User: What chemical problem does a binder face at this site on the BadM/Rrf2 family transcriptional regulator from Bacteroidota?

Advisor: The mostly helical surface mixes lysine and arginine with aromatic and aliphatic side chains, so a binder must cover nonpolar patches while accommodating the charges beside them. All structures and binding effects discussed here are computed, not measured.

User: These are the sequences.

Target: MLSRKAKYAIKALLYIYDHHDQVPISVKEISEAKKIPYKFLESIMNILKQNRIIKSHRGPKGGYSFVMDPKDITVVTIVRMMDGPIALTTCTSENFYEKCEECIDEDTCRVRKIFLDLRAQMIPVLERSIIEL

Starting 92-residue minibinder: GSSSAEQQFLEEMEDFLEDFRELIQRNDDDDDDDDDDDFIRAFQAALDAARAGDAAAFRQALSQNDDDDGANDFFDELLDDGAFEVFLALAS

A model of the two together, with the target as the first chain:
Amino acid sequence: MLSRKAKYAIKALLYIYDHHDQVPISVKEISEAKKIPYKFLESIMNILKQNRIIKSHRGPKGGYSFVMDPKDITVVTIVRMMDGPIALTTCTSENFYEKCEECIDEDTCRVRKIFLDLRAQMIPVLERSIIEL
Amino acid sequence: GSSSAEQQFLEEMEDFLEDFRELIQRNDDDDDDDDDDDFIRAFQAALDAARAGDAAAFRQALSQNDDDDGANDFFDELLDDGAFEVFLALAS
Repeated sequence: MLSRKAKYAIKALLYIYDHHDQVPISVKEISEAKKIPYKFLESIMNILKQNRIIKSHRGPKGGYSFVMDPKDITVVTIVRMMDGPIALTTCTSENFYEKCEECIDEDTCRVRKIFLDLRAQMIPVLERSIIEL
Repeated sequence: GSSSAEQQFLEEMEDFLEDFRELIQRNDDDDDDDDDDDFIRAFQAALDAARAGDAAAFRQALSQNDDDDGANDFFDELLDDGAFEVFLALAS
């Protein structure tokens, strides 16, 4: 469920949070400290910047710092940003899609119902801030 | 076929490469495409060598990209389970 992209993004943000008195924090420092592949992390940080979670600082002492208050950054926001809408199956997306009319048979509808219930229980947990982990 | 640990190792490499390609596609306004392409080529060559069981080709693919700390970090993350031991056998 939690992708490599989302896991690395959260690890990177928590590192910046934990070292907030040393901002801006470089991608190289995060990559080395958290064992996140540099090229992969570089791409993740760009996405986080595009979505205004963090901002970049230019120059040899450059790096990243928060734009958004870390207390307001939820796990679900990062998961959506990295992986798109939260769903356990195609018909259980977080948009609460009630497309039961496309159920091919009764057993398929039963399986979808349990996944809808699981998703409904997952969302409130994922709405916690990353700093409350 | 290959062993369960070997299959898991190959799947992790495939998944990593797929995730990376998706990330760079989403960041398509960046002029660093040559470095991304070089990383992808080196990692793909390592994957191809691992599929073939060719330890020499695997080591060669990793060594051709001296700036590629990212590939080594990926393998460090696989930890001490059977998948990491497949990497050690190939890289030794």

What does R26M/E77V/L78M do to the binder? R26 packs against target I47 and hydrogen-bonds to the M81 and M82 backbone, but sits near positively charged K5. E77 pairs with target K7 and hydrogen-bonds to Y8, while L78 has no steady contact.

Advisor: The modelled interface improves, and this variant becomes the baseline. M26 packs against target I47 and M82, V77 lies against K35, I36 and P37, and M78 makes no steady contact. Removing repulsion near K5 and adding nonpolar packing may outweigh the lost polar bonds, though no single substitution can be credited.

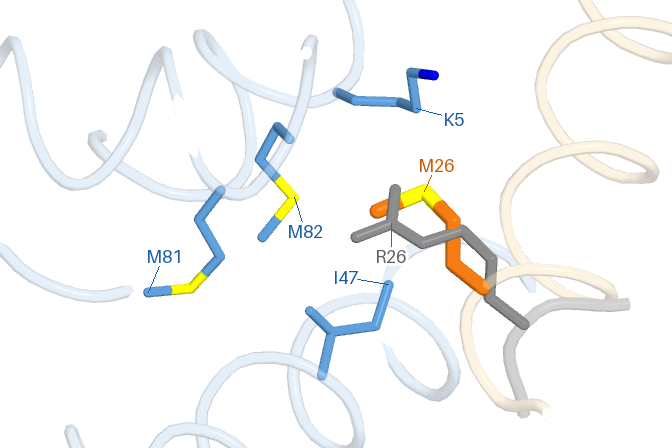
R26M is shown with the old side chain gray, the new one orange, and target K5, I47, M81 and M82 blue. Here and below, any dashes link polar atoms that lie close in one sampled model; only those that persist from model to model count as bonds in the text.

User: What about D36N/D73Q? Binder D36 forms a salt bridge with target K39 but lies near acidic E42. D73 touches target P37 and hydrogen-bonds to the Y38 backbone.

Advisor: This pair is expected to help, and both carry forward. N36 hydrogen-bonds to target K39 without the charge clash with E42. Q73 keeps the backbone bond and also reaches target S31. Either the charge relief or the longer reach could be responsible.

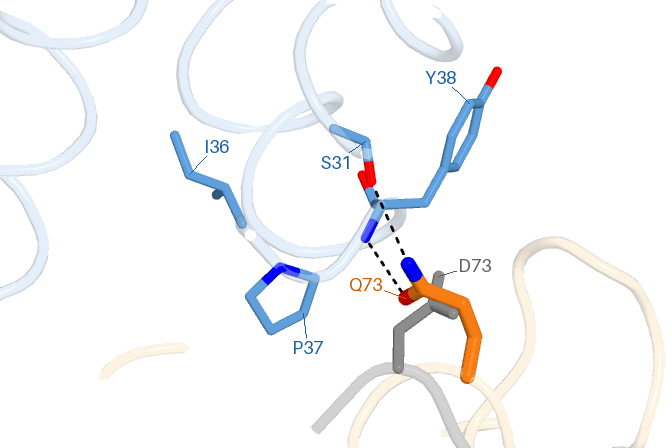
D73Q appears beside target S31, I36, P37 and Y38.

User: Binder F74 rests against target P37. How does F74Y fare?

Advisor: The predicted effect is positive, so Y74 joins the baseline. The ring still rests on P37, and binder Q73 now packs against target Y38. The hydroxyl has no evident target partner, so the benefit may come from a small local adjustment.

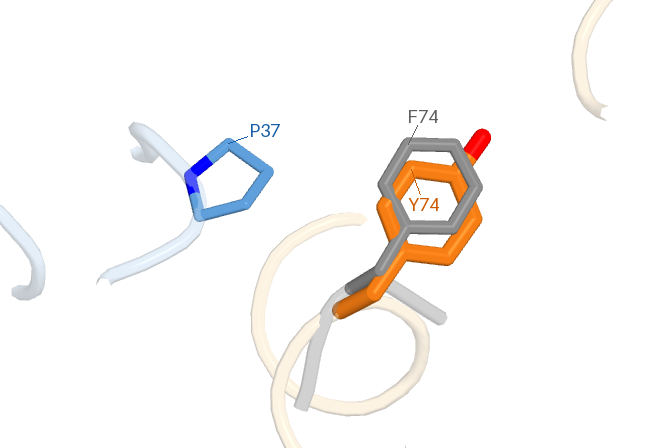
F74Y is drawn with target P37.

User: Consider L23N/D28L/M78F. Binder L23 sits among target K5, F40, S43, I44 and I47, while D28 grazes Q50 and M78 grazes K35.

Advisor: It is predicted to be strongly deleterious, and the baseline stays. No reliable binding arrangement emerges. Putting a polar amide into the largely nonpolar patch that leucine covers is a plausible cause, but the other substitutions could contribute.

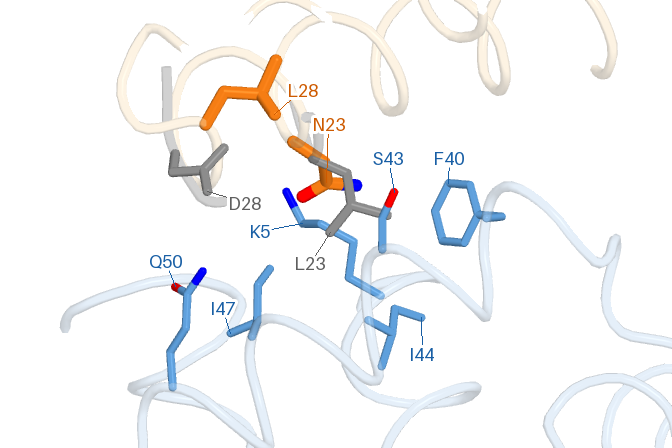
L23N and D28L are overlaid on the earlier design's pose, with target K5, F40, S43, I44, I47 and Q50.

User: And D69Q, where the binder's loop aspartate lies against target Y38?

Advisor: The substitution is predicted to be beneficial and is kept. Q69 lies against the same tyrosine. A longer, neutral side chain may sit more comfortably beside an aromatic ring, although the contacts alone do not explain the gain.

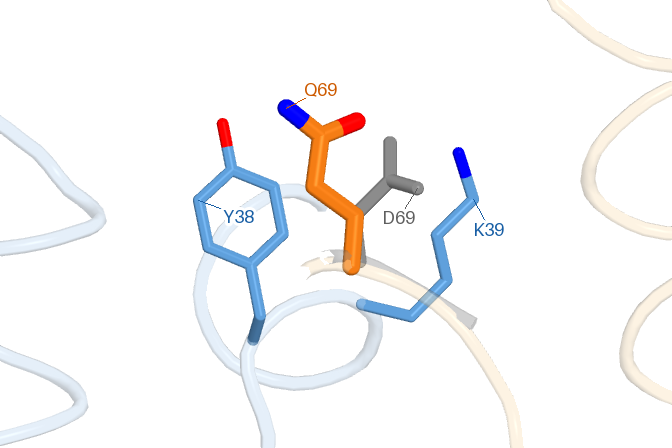
D69Q is shown near target Y38 and K39.

User: Binder F20 packs against target K39 and F40. What happens with F20W?

Advisor: The modelled interface deteriorates sharply, so F20 stays. Tryptophan touches the same residues and binder Q73 gains contact with target P37, but binder L23 loses target I47. The larger ring may shift how the binder's first helix sits.

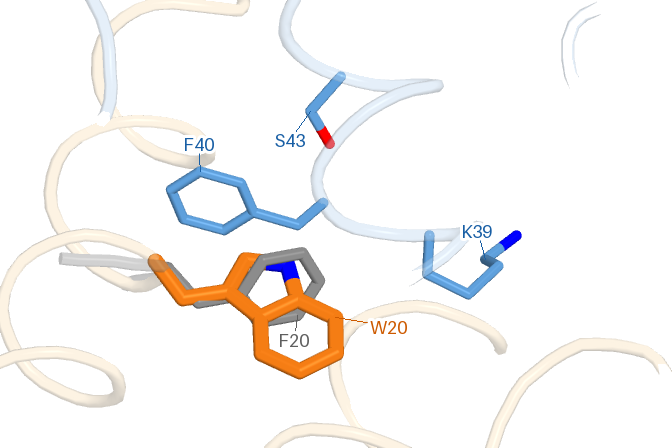
F20W appears with target K39, F40 and S43.

User: How about E12Y? Binder E12 forms a salt bridge with target R4.

Advisor: That is expected to hurt badly and is dropped. The complex no longer has a confidently predicted structure. Tyrosine cannot supply the negative charge that complements arginine, which suggests that this salt bridge helps anchor the helix.

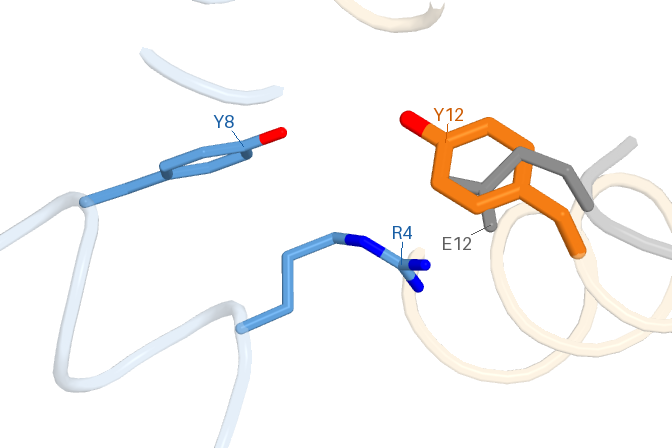
E12Y is drawn beside target R4 and Y8.

User: What does N65D do, at a binder loop position with no steady target contact?

Advisor: It is predicted to be neutral, and N65 remains. Aspartate finds no steady partner either, so the added charge presumably has little to act on.

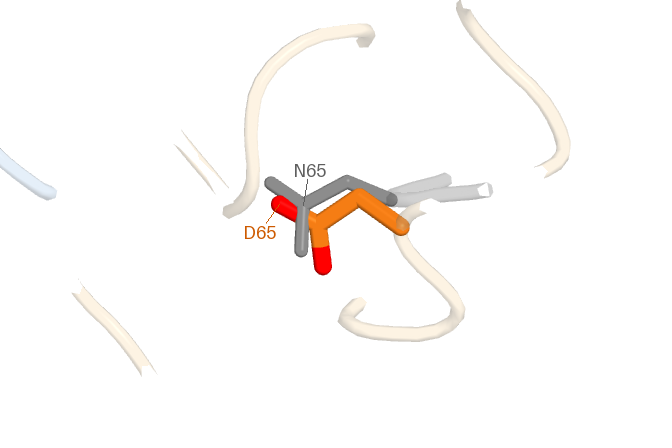
N65D is shown with no target residue close enough to draw.

User: Binder D15 has a backbone-mediated hydrogen bond with target R4. What about D15E?

Advisor: The predicted effect is negligible, leaving the baseline unchanged. E15 only brushes R4, so lengthening this acid appears to offer no useful new pairing.

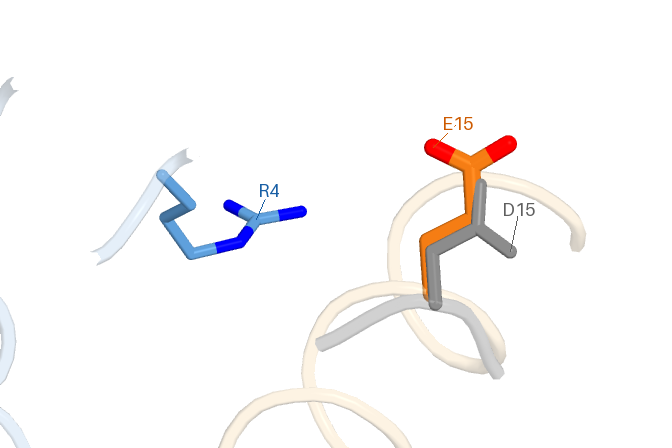
D15E appears next to target R4.

User: And D76R? Binder D76 has no lasting contact with the target.

Advisor: The modelled interface is about as good as before, and D76 stays. Arginine also makes no lasting contact, which probably explains why reversing the charge is tolerated.

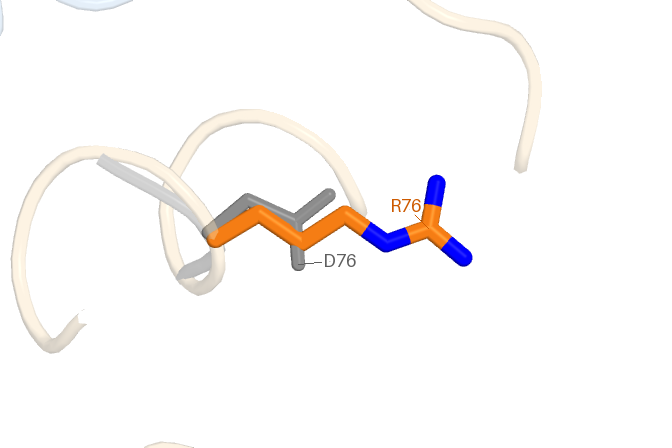
D76R is shown without any target residue in drawing range.

User: Take F16Y/M78F. Binder F16 packs against target R4, P37 and F40, and in the current baseline M78 touches P37.

Advisor: The predicted effect is strongly negative, and neither is kept. Y16 retains the same partners, but F78 has no steady contact and binder L23 loses target I47. A hydroxyl may be awkward at 16, or a rigid ring may fit poorly at 78. Both variants containing M78F fare badly, but neither isolates it.

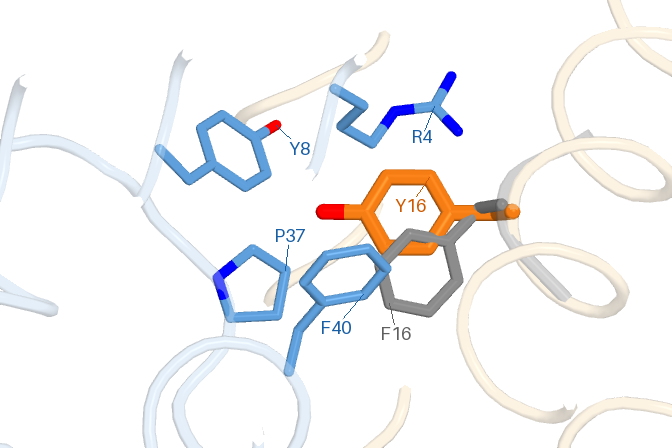
F16Y is drawn with target R4, Y8, P37 and F40.

User: Binder V77, in a helix, packs against target K35 and P37. How does V77P do?

Advisor: Proline is expected to hurt considerably, so valine remains. P77 only skims target Y8 and K35, while binder Q73 loses its bond to S31 and its packing against Y38. Proline lacks the backbone NH that a helix uses for hydrogen bonding, so it may distort this whole contact segment.

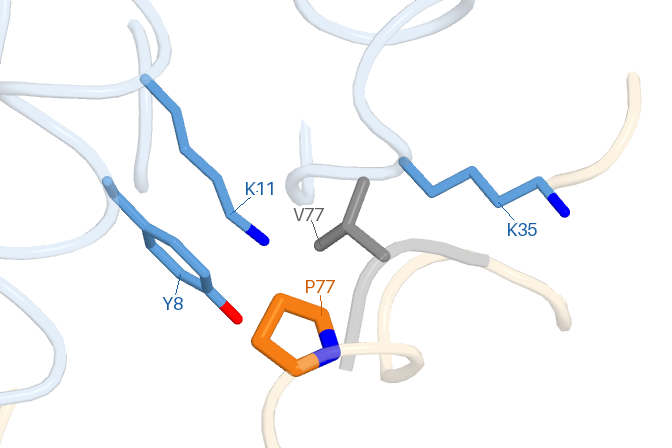
V77P is shown with the old binder overlaid on the new pose, near target Y8, K11 and K35.

User: What about F39I, where the binder's phenylalanine lies against target K39?

Advisor: The modelled interface deteriorates markedly, and F39 is retained. Isoleucine still touches the lysine, and binder V77 gains target I36. However, binder L23 loses target I47, and Q73 loses both its packing and its backbone bond with Y38. Such scattered changes suggest that the ring helps position the binder's helices.

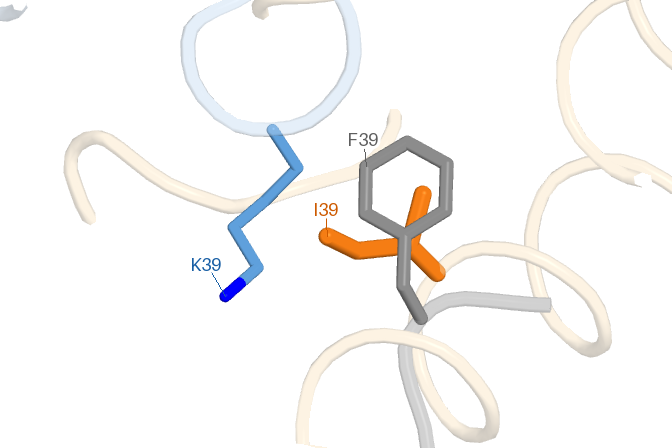
F39I appears beside target K39.

User: Binder loop residue D68 forms a salt bridge with target K28. What does D68L do?

Advisor: It is predicted to be deleterious, though less severely, and D68 stays. Leucine makes no steady contact. The binder also loses the contacts of Q69 with target Y38, Q73 with S31, and L23 with I47. The charge pair may help hold this loop in place.

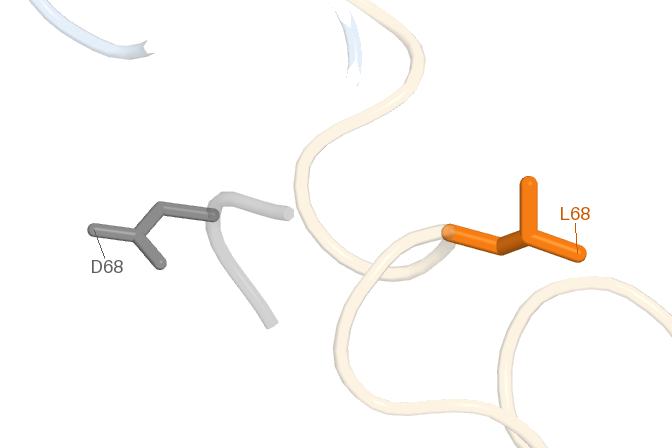
D68L is shown with the old binder overlaid on the new pose and no target residue near enough to draw.

User: None of the binder residues replaced in R21L/A42L/D76R steadily touches the target. How does that variant fare?

Advisor: Its predicted effect is severely negative, and it is set aside. No dependable bound pose is found. Since D76R alone is about neutral, suspicion falls on the leucines or on the combination. They might disturb the binder's own fold, but target contacts offer no explanation.

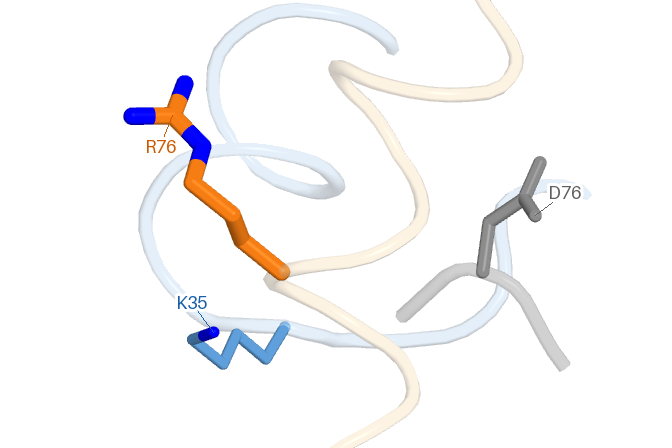
D76R is overlaid on the earlier design's pose, near target K35.

User: And E12Y/N36E/Q69E? Binder E12 pairs with target R4, N36 now only grazes K39, and Q69 lies against Y38.

Advisor: This combination is expected to hurt greatly, so the baseline holds. The binder's placement becomes uncertain, as it does with E12Y alone. That substitution could account for the entire result, leaving the two glutamates impossible to judge.

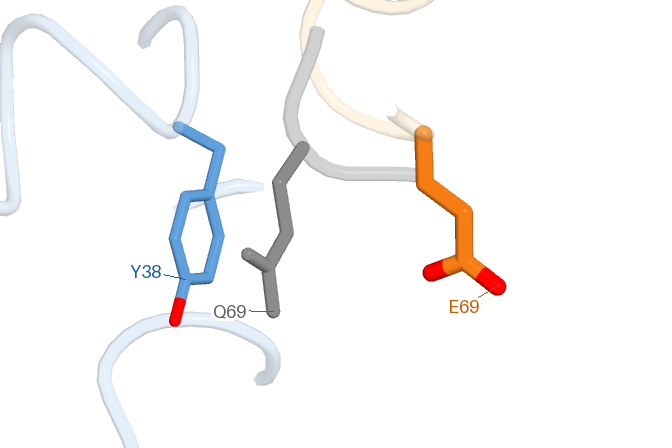
Q69E is overlaid on the earlier design's pose, beside target Y38.

User: What happens with A91L? Binder A91, in the last helix, has no steady target contact.

Advisor: The substitution is expected to help and enters the baseline. Leucine makes no steady target contact either, so the interface does not explain the gain. Better packing within the binder is one possibility.

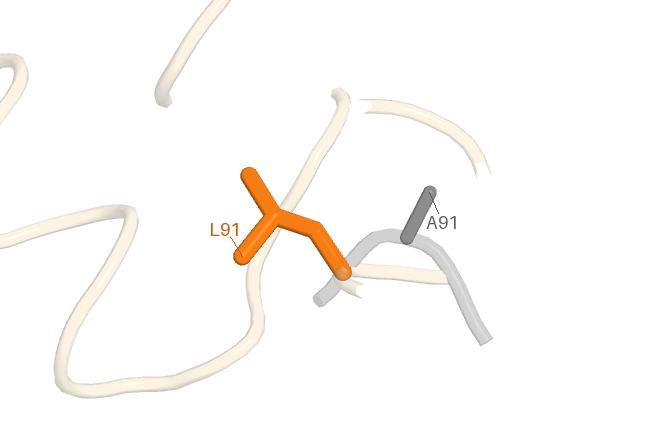
A91L is shown with no target residue close enough to include.

User: How about D31E? Binder D31 sits in a loop without a steady target partner.

Advisor: It is predicted to be neutral, and D31 is kept. Glutamate preserves the charge and likewise finds no partner, so its extra length seems to matter little.

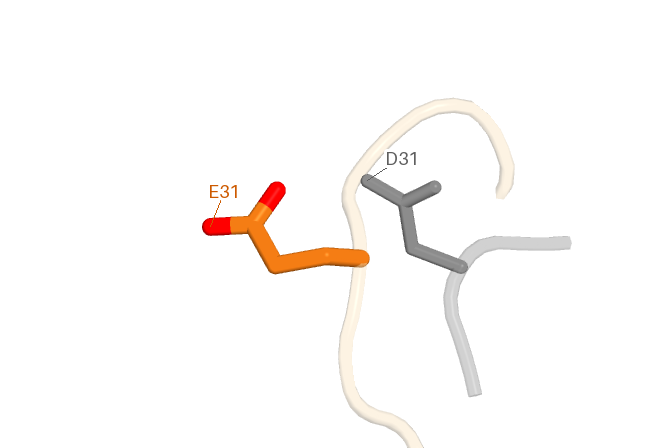
D31E is shown without any target residue in drawing range.

User: Which design comes out best overall?

Advisor: The best carries R26M/D36N/D69Q/D73Q/F74Y/E77V/L78M/A91L. It is predicted to bind far better than the starting design, with a confidently modelled interface.

Final sequence: GSSSAEQQFLEEMEDFLEDFRELIQMNDDDDDDDDNDDFIRAFQAALDAARAGDAAAFRQALSQNDDDQGANQYFDVMLDDGAFEVFLALLS

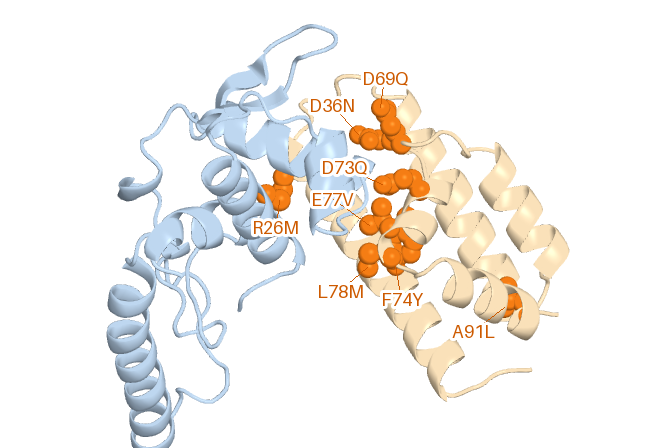
The final complex shows the target in pale blue, the binder in pale orange, and side chains that differ from the start as orange spheres.

User: So what does this target want from a binder?

Advisor: The predictions favor a helix with acids near the target's basic residues and nonpolar side chains over its hydrophobic patch. Binder E12 and D19 pair with target R4, and E22 with K5, though only E12 is probed directly. Binder F16, F20 and L23 surround target F40, M26 covers I47 and M82, and N27 hydrogen-bonds to Q50 and the S43 backbone. From a neighboring helix, binder F39 supplies a ring against target K39.

Around target S31 through Y38, the predictions favor neutral amides and nonpolar packing. Binder Q69 and Q73 lie against Y38, with Q73 also bonding to S31 and the Y38 backbone, while Y74, V77 and M78 gather around P37. An acid at binder position 68, within reach of target K28, also appears worth keeping.

They disfavor replacing the acids at binder positions 12 or 68 with bulky uncharged residues, enlarging F20 to tryptophan, trading the F39 ring for isoleucine, or putting proline at 77. Asparagine at 23, tyrosine at 16, phenylalanine at 78 and leucines at 21, 28 and 42 are suspect, but appear only in combinations. Several variants with weaker predicted binding keep their local contacts yet lose the one between binder L23 and target I47, so each substitution is best judged across the whole interface.